User: An isoleucine on a strand of this bacterial serine protease meets several side chains of a 90-residue minibinder.

The target is: MKLTISERLMHSTVRIEVINKEGIILSTGTGFSFRYIFDEDKYVPILVTNKHVVKGAKIGRLVFTVADSQNNPDYGEKFSYVIYDFEKAFTFHPDINVDLCIMFMQPIYEDAIAKYNKSLFTMSLDESLIPTSEQIETLSVLEDVIMVGYPNGLWDQTNNLPIIRRGVTAIHPRFDYNNKTDIVVDMACFPGSSGSPIFIYNQGSYPTTNGISIGTRLLFLGILYAGPQMTAVGEIHTATIPTSVIPTARTNLMINLGYAVKSRRLLDFKPKIRTLINR

The starting binder is: MFHVQIEISPEDLHKIPPSELDRIIKEIERAFARAEEEHPDDLDAQQDSFLEELRELFAKDDKFRVEIKEIKKDPKSREQRITISLQPVS

Computed backbone of the complex, before any changes:
């Protein structure tokens, strides 16, 4: 069975749960599957999320869809994988201003088969979705975007499906917002959305600078990490989008802006990964 | 991905009634959609089918003419693009 583009995106994310020893969820976040492409069709699958989702985390739980015997998603079948010493399983981006970290997925896929006889169903994003300089220059200031993730820890628990949300770019994506490699989006951003991939996604026709384009455009634009908030007393401050936690006091209002690390910063990991896979 | 870029000069745009522009764009969209449905995983076949439908469409249309400006493949973006110029018949 062939999945449509939007269905593939629904299977690209992974729910991240930070838990204690008793299995109680302390916070939640969003991760997504991405693969680096190296020479001769060599792929390295990873999980991507924000540093602040995993920092200080002792135990993490990842929730996967199980593949059936025909390699289709087996809706209603979930597989939870627990990782001890969770923070240390991730490689942090070396730039302190880039809130990204990655973890190798191949050992998890192997364990699922070897120990549990489960084949996992995931759809990886890859480098071909990262916009080129030429593609960036064709964009307008206001482009339609979607975000895929687990806002407020919400999801379709039965089918292991994330929530898609819509918005627009708030500044032209070619600029580095305030000298950071960030994009700004105008969309609802809630706790648990940290680590969500953001895409430009168009079907049918859409305007361009020189006319009209027809077709499907999918560009992986960035990874959500923060957004400004408004306090109850009218103070405005910028905060990282917190991981979703058990009910808290409602002292802050979201002002529907999000900051995302540009997707091209994921390529910064490639030299280190190449060194590791050549050992 | 297969794309069609439709270029219209600013001078020509002023001459075109909005309803006629909307009509012809929708006709091109339908031709594009049929080509995608017929050849869902074969970009070259999609392109060939679309170009054939485009030729037939503009052979019958009396308000516009079309010129193929560029056919481009970009291996880095996995994008295949036809650029056409759309002009009113004067």
């Amino acid at each position: 069975m062939k999945l449509t583009i939007s269905e593939r995106l629904m299977h690209s994310t992974v729910r991240i749960e930070v838990i204690n020893k008793e299995g109680i969820i302390l916070s939640t976040g969003t991760g997504f599957s991405f693969r680096y492409i190296f020479d001769e069709d060599k792929y390295v699958p990873i999980l991507v999320t924000n540093k602040h989702v995993v920092k200080g985390a002792k135990i993490g739980r990842l929730v996967f869809t199980v593949a059936d015997s025909q390699n289709n998603p087996d809706y209603g079948e979930k597989f939870s994988y627990v990782i001890y010493d969770f923070e240390k399983a991730f490689t942090f981006h070396p730039d302190i201003n880039v809130d990204l970290c990655i973890m190798f997925m191949q050992p998890i896929y192997e364990d699922a088969i070897a120990k549990y006889n489960k084949s996992l169903f995931t759809m990886s994003l890859d480098e071909s979705l990262i916009p080129t300089s030429e593609q960036i220059e064709t964009l307008s200031v206001l482009e339609d975007v979607i975000m895929v993730g687990y806002p407020n820890g919400l999801w379709d628990q039965t089918n292991n499906l994330p929530i898609i949300r819509r918005g627009v770019t708030a500044i032209h994506p070619r600029f580095d917002y305030n000298n950071k490699t960030d994009i700004v989006v105008d969309m609802a951003c809630f706790p648990g959305s940290s680590g969500s991939p953001i895409f430009i996604y168009n079907q049918g026709s859409y305007p361009t600078t020189n006319g009209i384009s027809i077709g499907t455009r999918l560009l992986f634009l960035g990874i959500l990490y923060a957004g400004p908030q408004m306090t109850a007393v009218g103070e405005i401050h910028t905060a990282t989008i917190p991981t979703s936690v058990i009910p808290t006091a409602r002292t802050n209002l979201m002002i529907n802006l999000g900051y995302a690390v540009k997707s091209r910063r994921l390529l910064d990991f490639k030299p280190k990964i190449r060194t590791l896979i050549n050992r | 991905m297969f794309h069609v870029q439709i270029e219209i000069s600013p001078e020509d745009l002023h001459k075109i009634p909005p309803s006629e522009l909307d009509r012809i764009i929708k006709e091109i969209e339908r031709a594009f959609a049929r080509a995608e449905e017929e050849h869902p995983d074969d970009l070259d076949a999609q392109q060939d089918s679309f170009l054939e439908e485009l030729r037939e469409l503009f052979a019958k249309d009396d308000k516009f003419r079309v010129e193929i400006k560029e056919i481009k493949k970009d291996p880095k973006s996995r994008e295949q693009r036809i650029t056409i110029s759309l002009q009113p018949v004067s």

How do they fit together?

Reply: That isoleucine is I214. The binder's first strand pairs with it and I212 through V4 and I6, while I25, I28, E29 and F32 on the binder's second helix cover those side chains. Binder K72 and R81 form salt bridges with target E134. All structures and outcomes here are computed, with no experiment behind them. Substitutions are always in the binder, and residues numbered above 90 are the target's.

User: Does F32H/S77R make it a weaker binder?

Reply: No, it is predicted to be stronger. Loop residue S77 only grazes S128 and Q135, whereas arginine hydrogen-bonds to the backbone of S128 and I130 and lies against T132. H32 keeps phenylalanine's contact with I214 but loses G215. Arginine's reach and hydrogen-bond donors plausibly explain the gain, though neither substitution is tested alone. Both carry forward.

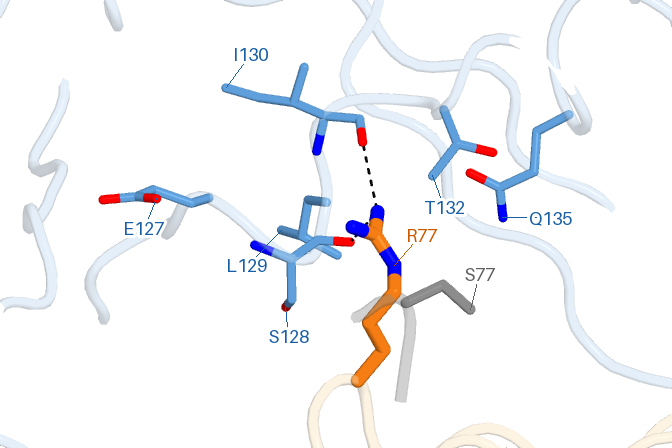
S77R near target S128, I130 and T132, with the old side chain gray, the new one orange and target residues blue. Here and below, any dashes link polar atoms that lie close in one sampled model; only those that persist from model to model count as bonds in the text.

User: Were the best design so far to carry H3I/R77L/R81L, how would it fare?

Reply: Likely worse. Leucine at 77 still touches S128, but its side chain cannot form arginine's hydrogen bonds, the likeliest cost. Position 3 remains peripheral, and L81 loses a faint contact with S213.

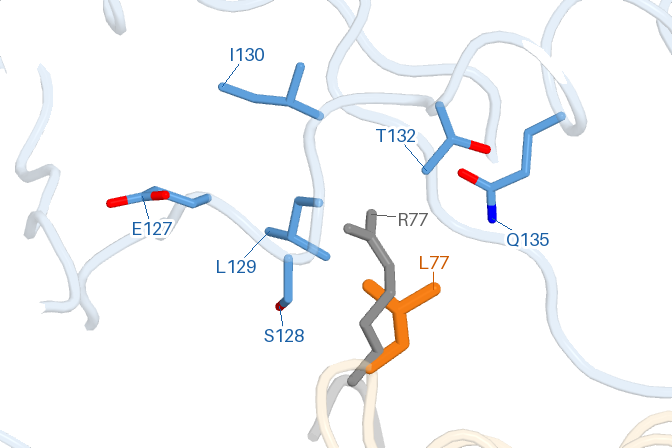
R77L beside target S128, I130 and T132.

User: Might F2Y/V4L/I6W be expected to bind more poorly?

Reply: Yes, far more poorly, and the prediction finds no reliable placement. All three lie on the pairing strand, where F2 skims the target and V4 and I6 make backbone hydrogen bonds. Tryptophan may be too bulky beside I212 and I214, but the cause is not isolated.

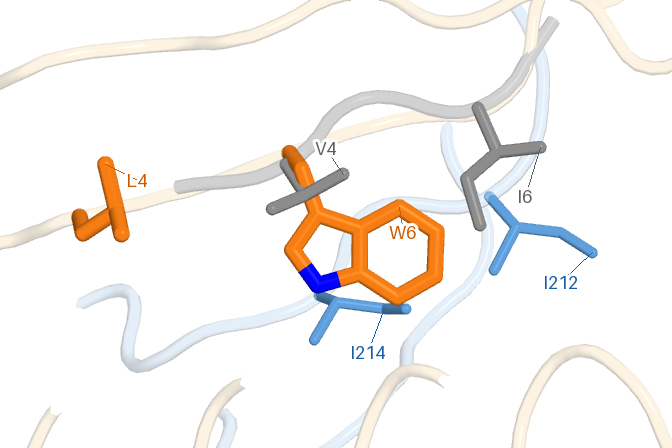
I6W and V4L by target I212 and I214, overlaid on the earlier pose.

User: Is I25W/E29P/R77E a weaker or stronger partner?

Reply: Much weaker, the prediction suggests, with no trustworthy binding arrangement. I25 normally covers I212, and E29 touches G204 and I214. Tryptophan could crowd that surface, proline could distort the helix, and glutamate cannot replace arginine as a donor.

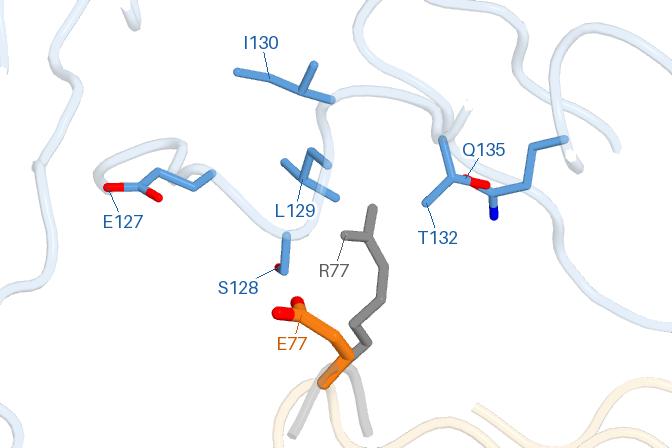
R77E by target S128, I130 and T132, overlaid on the earlier pose.

User: Does H3D/R81Q weaken binding?

Reply: Yes, in the prediction. D3 brushes I214 through T216 but no longer Y206 or R217, Q81 loses touch with S213, and binder K72 loses its bridge to E134. Making the binder more negative may be unhelpful near that glutamate.

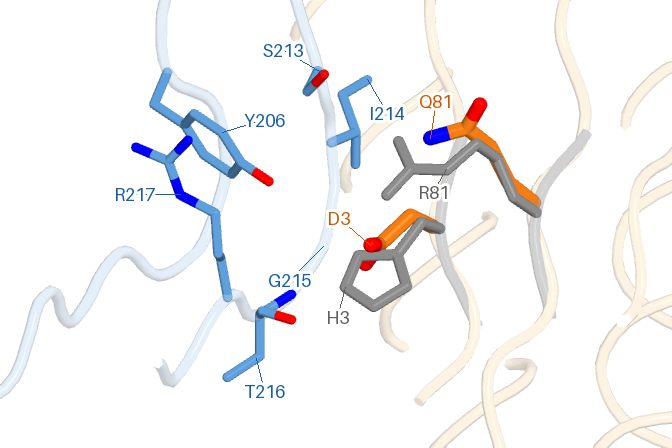
H3D and R81Q around target Y206 and S213 through R217.

User: How would the binder fare with H3N/E7D?

Reply: Likely better than the best design so far. Where H3 makes only glancing contacts, N3 rests against G215 and hydrogen-bonds to the backbone of T216. A compact amide seems suited to this stretch of backbone. D7, like E7, just grazes N210, so N3 is the more plausible contributor. Both are kept.

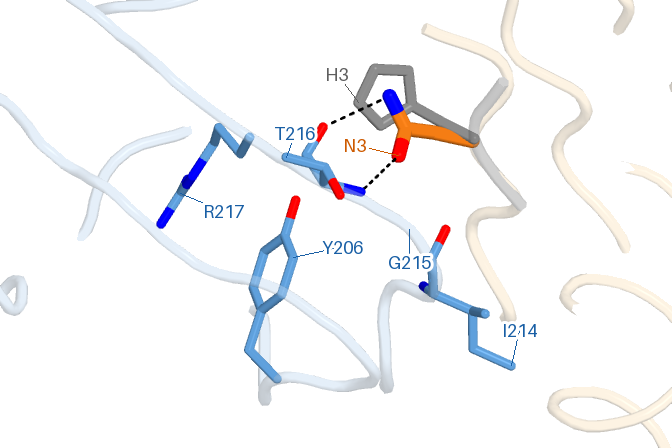
H3N beside target G215 and T216.

User: Might D7S/I25T/R81E bind more poorly?

Reply: Yes, poorer binding is expected. The smaller, polar T25 gives up isoleucine's close contact with I212. R81 bridges to E134 in the best design so far, and glutamate cannot. S7 still skims N210, but neighboring binder I8 loses its backbone bond there. Any of these losses could matter.

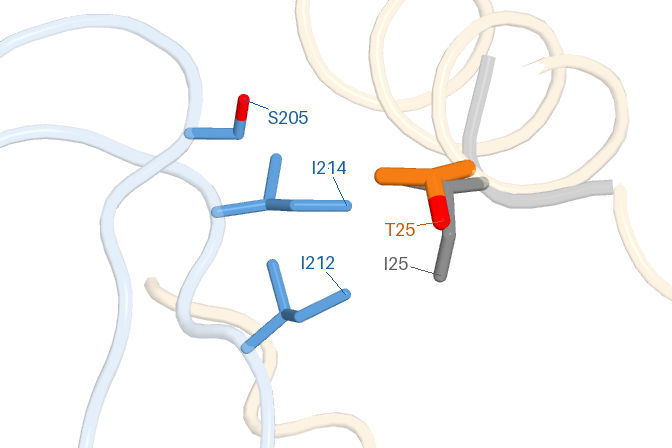
I25T near target S205, I212 and I214.

User: Is F2L/N3L/R77Y weaker or stronger?

Reply: Weaker, as modelled. Position 2 stays marginal. L3 keeps G215 but loses the bond to T216, while Y77 keeps S128 and T132 but loses the bonds to S128, I130 and Q135. Covering these surfaces apparently does not replace hydrogen bonding to them.

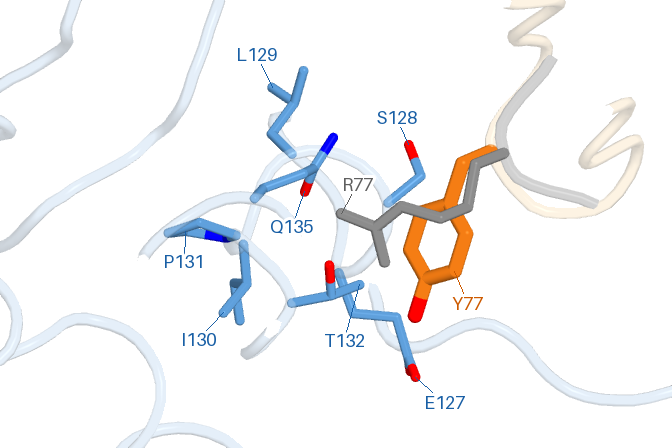
R77Y beside target S128, I130, T132 and Q135.

User: Does Q5D/R77A make the binder weaker?

Reply: Yes, weaker binding is predicted. Alanine is too short to hold any of arginine's contacts. On the first strand, D5 trades glutamine's hydrogen bond to T208 for one to S213, and binder R81's bridge to E134 disappears.

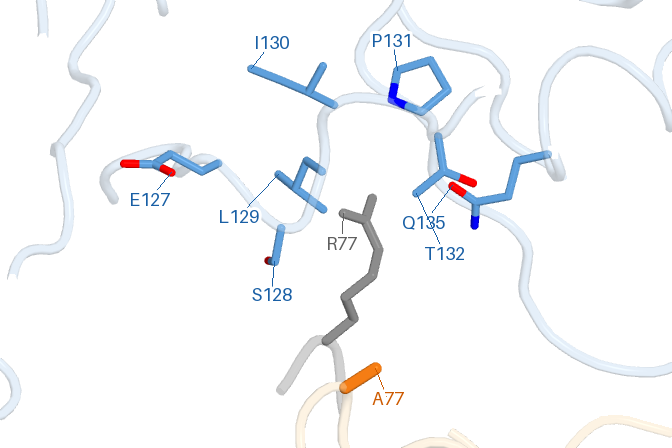
R77A near target S128, I130, T132 and Q135.

User: Were it to carry Q5D/D7L, how would it compare?

Reply: Likely worse than the best design so far. D5 again switches from T208 to S213, and L7 gains contact with N210. Elsewhere, binder R77 leaves T132 and R81 leaves E134. Aspartate at 5 is common to both of these setbacks, though never tested alone.

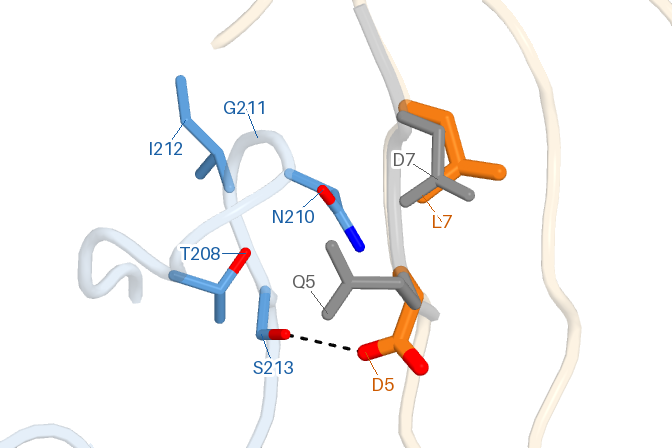
Q5D and D7L near target T208, N210 and S213.

User: Might I6F/I8E/K72L be expected to bind more poorly?

Reply: Yes, far poorer binding is expected. F6 moves its backbone bond from I212 to N210 and exchanges I214 for G211 and I212. E8 loses the bond to N210, and L72 cannot bridge to E134. Disturbed strand pairing and lost charge pairing probably compound each other.

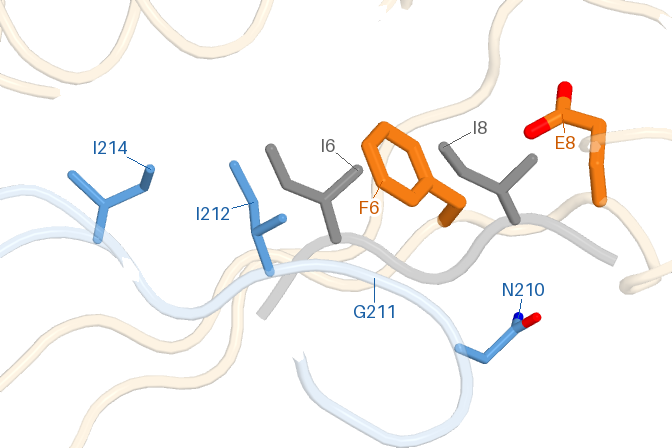
I6F and I8E along target N210, G211, I212 and I214.

User: Is Q5N/R65Q a weaker or stronger partner?

Reply: Apparently neither, by prediction, so the best design so far stands. Position 65 has no lasting target contact either way. N5 makes the same switch to S213 as aspartate, suggesting that the T208 bond is replaceable and that the earlier setbacks involve charge or the accompanying substitutions.

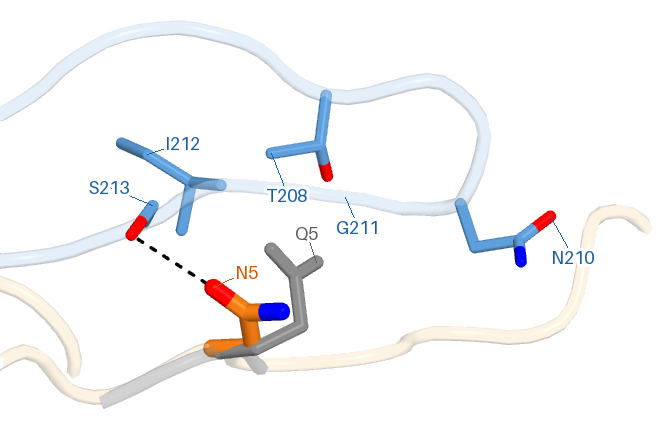
Q5N near target T208 and S213.

User: Does M1F/E29G weaken binding?

Reply: No, predicted binding is about the same, and neither is adopted. F1 keeps T216 and adds the target's I5, while G29 loses G204 and most of its contact with I214. The effects may cancel, or both may be small.

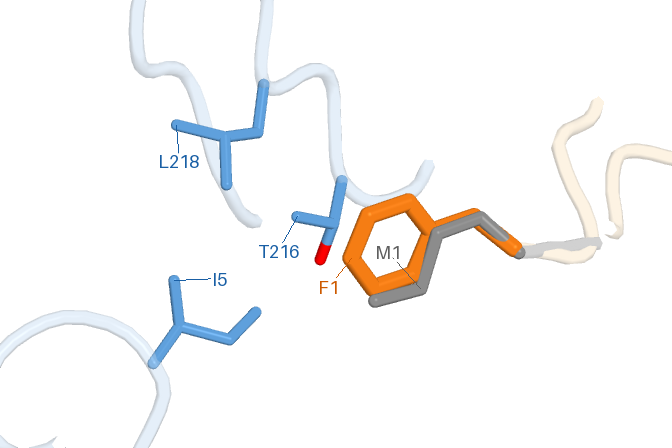
M1F near target I5, T216 and L218.

User: How would the binder fare carrying I6V/H14K/I28M?

Reply: Likely better than the best design so far. V6 retains the I212 backbone bond and I214 contact, M28 still touches I214, and position 14 stays off the interface. Binder E29 moves from I214 to hydrogen-bond with S205, and H32 gains G215. The helix may settle more favorably, but the contacts single out no substitution. All three carry forward.

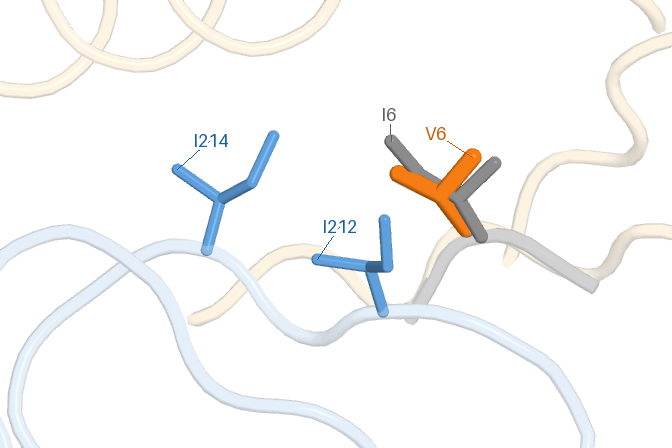
I6V beside target I212 and I214.

User: Might V6L/R77D bind more poorly?

Reply: Yes, that is the prediction. L6 keeps the backbone bond but loses I214. The short, acidic D77 holds none of arginine's contacts, and nearby binder E79 loses its hydrogen bond to Q135. Both patches of the interface seem to suffer.

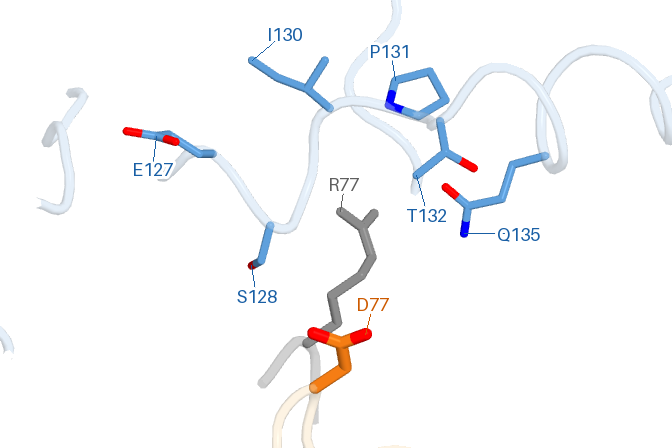
R77D near target S128, I130, T132 and Q135.

User: Is V6D/K76R weaker or stronger?

Reply: Far weaker, the prediction indicates. The binder's strand slips by two residues: D6 pairs with I214 instead of I212, and V4 with T216 instead of I214. R76 adds only a light touch on S128. A charge probably sits poorly where valine meets a hydrophobic side chain.

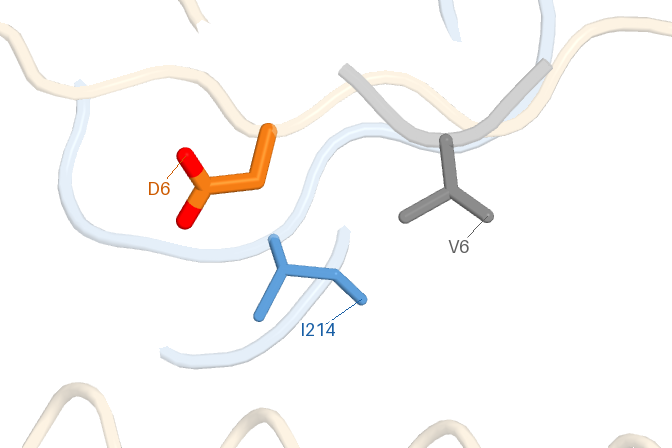
V6D by target I214, with the old binder overlaid on the new pose.

User: Does V6R/R77M make it a weaker binder?

Reply: Yes, weaker in the prediction. The strand slips the same way, although R6 does lie against I214, perhaps through its long aliphatic stem. M77 touches S128 without arginine's hydrogen bonds. Either charge at position 6 thus accompanies a shifted pairing.

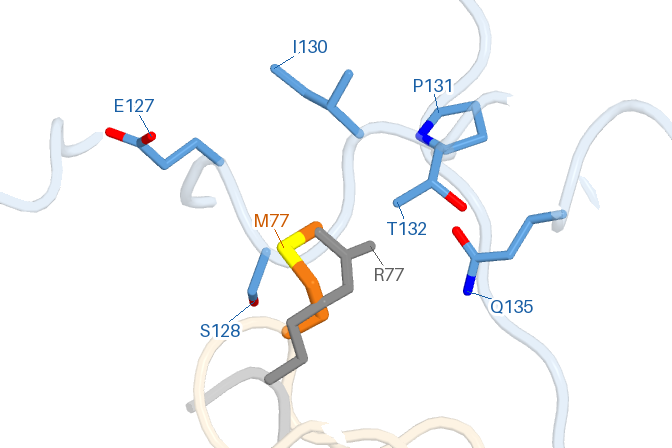
R77M near target S128, I130, T132 and Q135.

User: Which design comes out best overall?

Reply: The one carrying H3N/I6V/E7D/H14K/I28M/F32H/S77R. It is predicted to bind far better than the start, with a confidently modelled interface.

Its sequence is: MFNVQVDISPEDLKKIPPSELDRIIKEMERAHARAEEEHPDDLDAQQDSFLEELRELFAKDDKFRVEIKEIKKDPKRREQRITISLQPVS

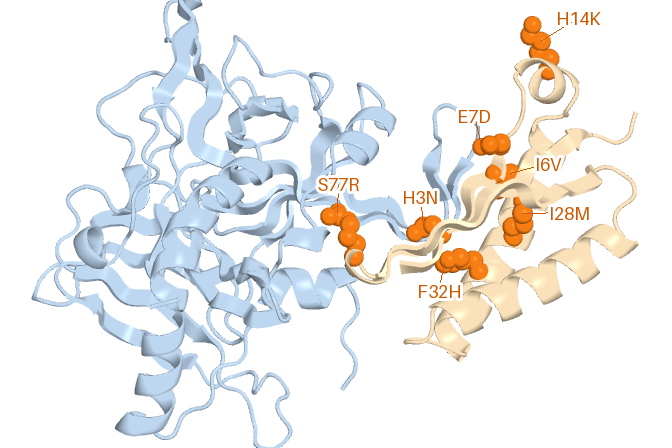
The final complex, with the target pale blue, the binder pale orange and side chains that differ from the start as orange spheres.

User: What does this target want from a binder?

Reply: The predictions favor a strand whose positions 4, 6 and 8 pair with target I214, I212 and N210. They prefer a compact, branched hydrophobic residue at 6, asparagine at 3 to reach the T216 backbone, and a neutral amide at 5. From the helix, L21 and I25 cover I212, while M28 and H32 cover I214.

At the second patch, they favor arginine at 77 for the S128 and I130 backbone and Q135, with K72 facing E134. They disfavor replacing that arginine, putting charged or larger residues at 6, and adding acids at 3, 5 or 81. Because every trial combines substitutions, these single-position preferences remain inferences.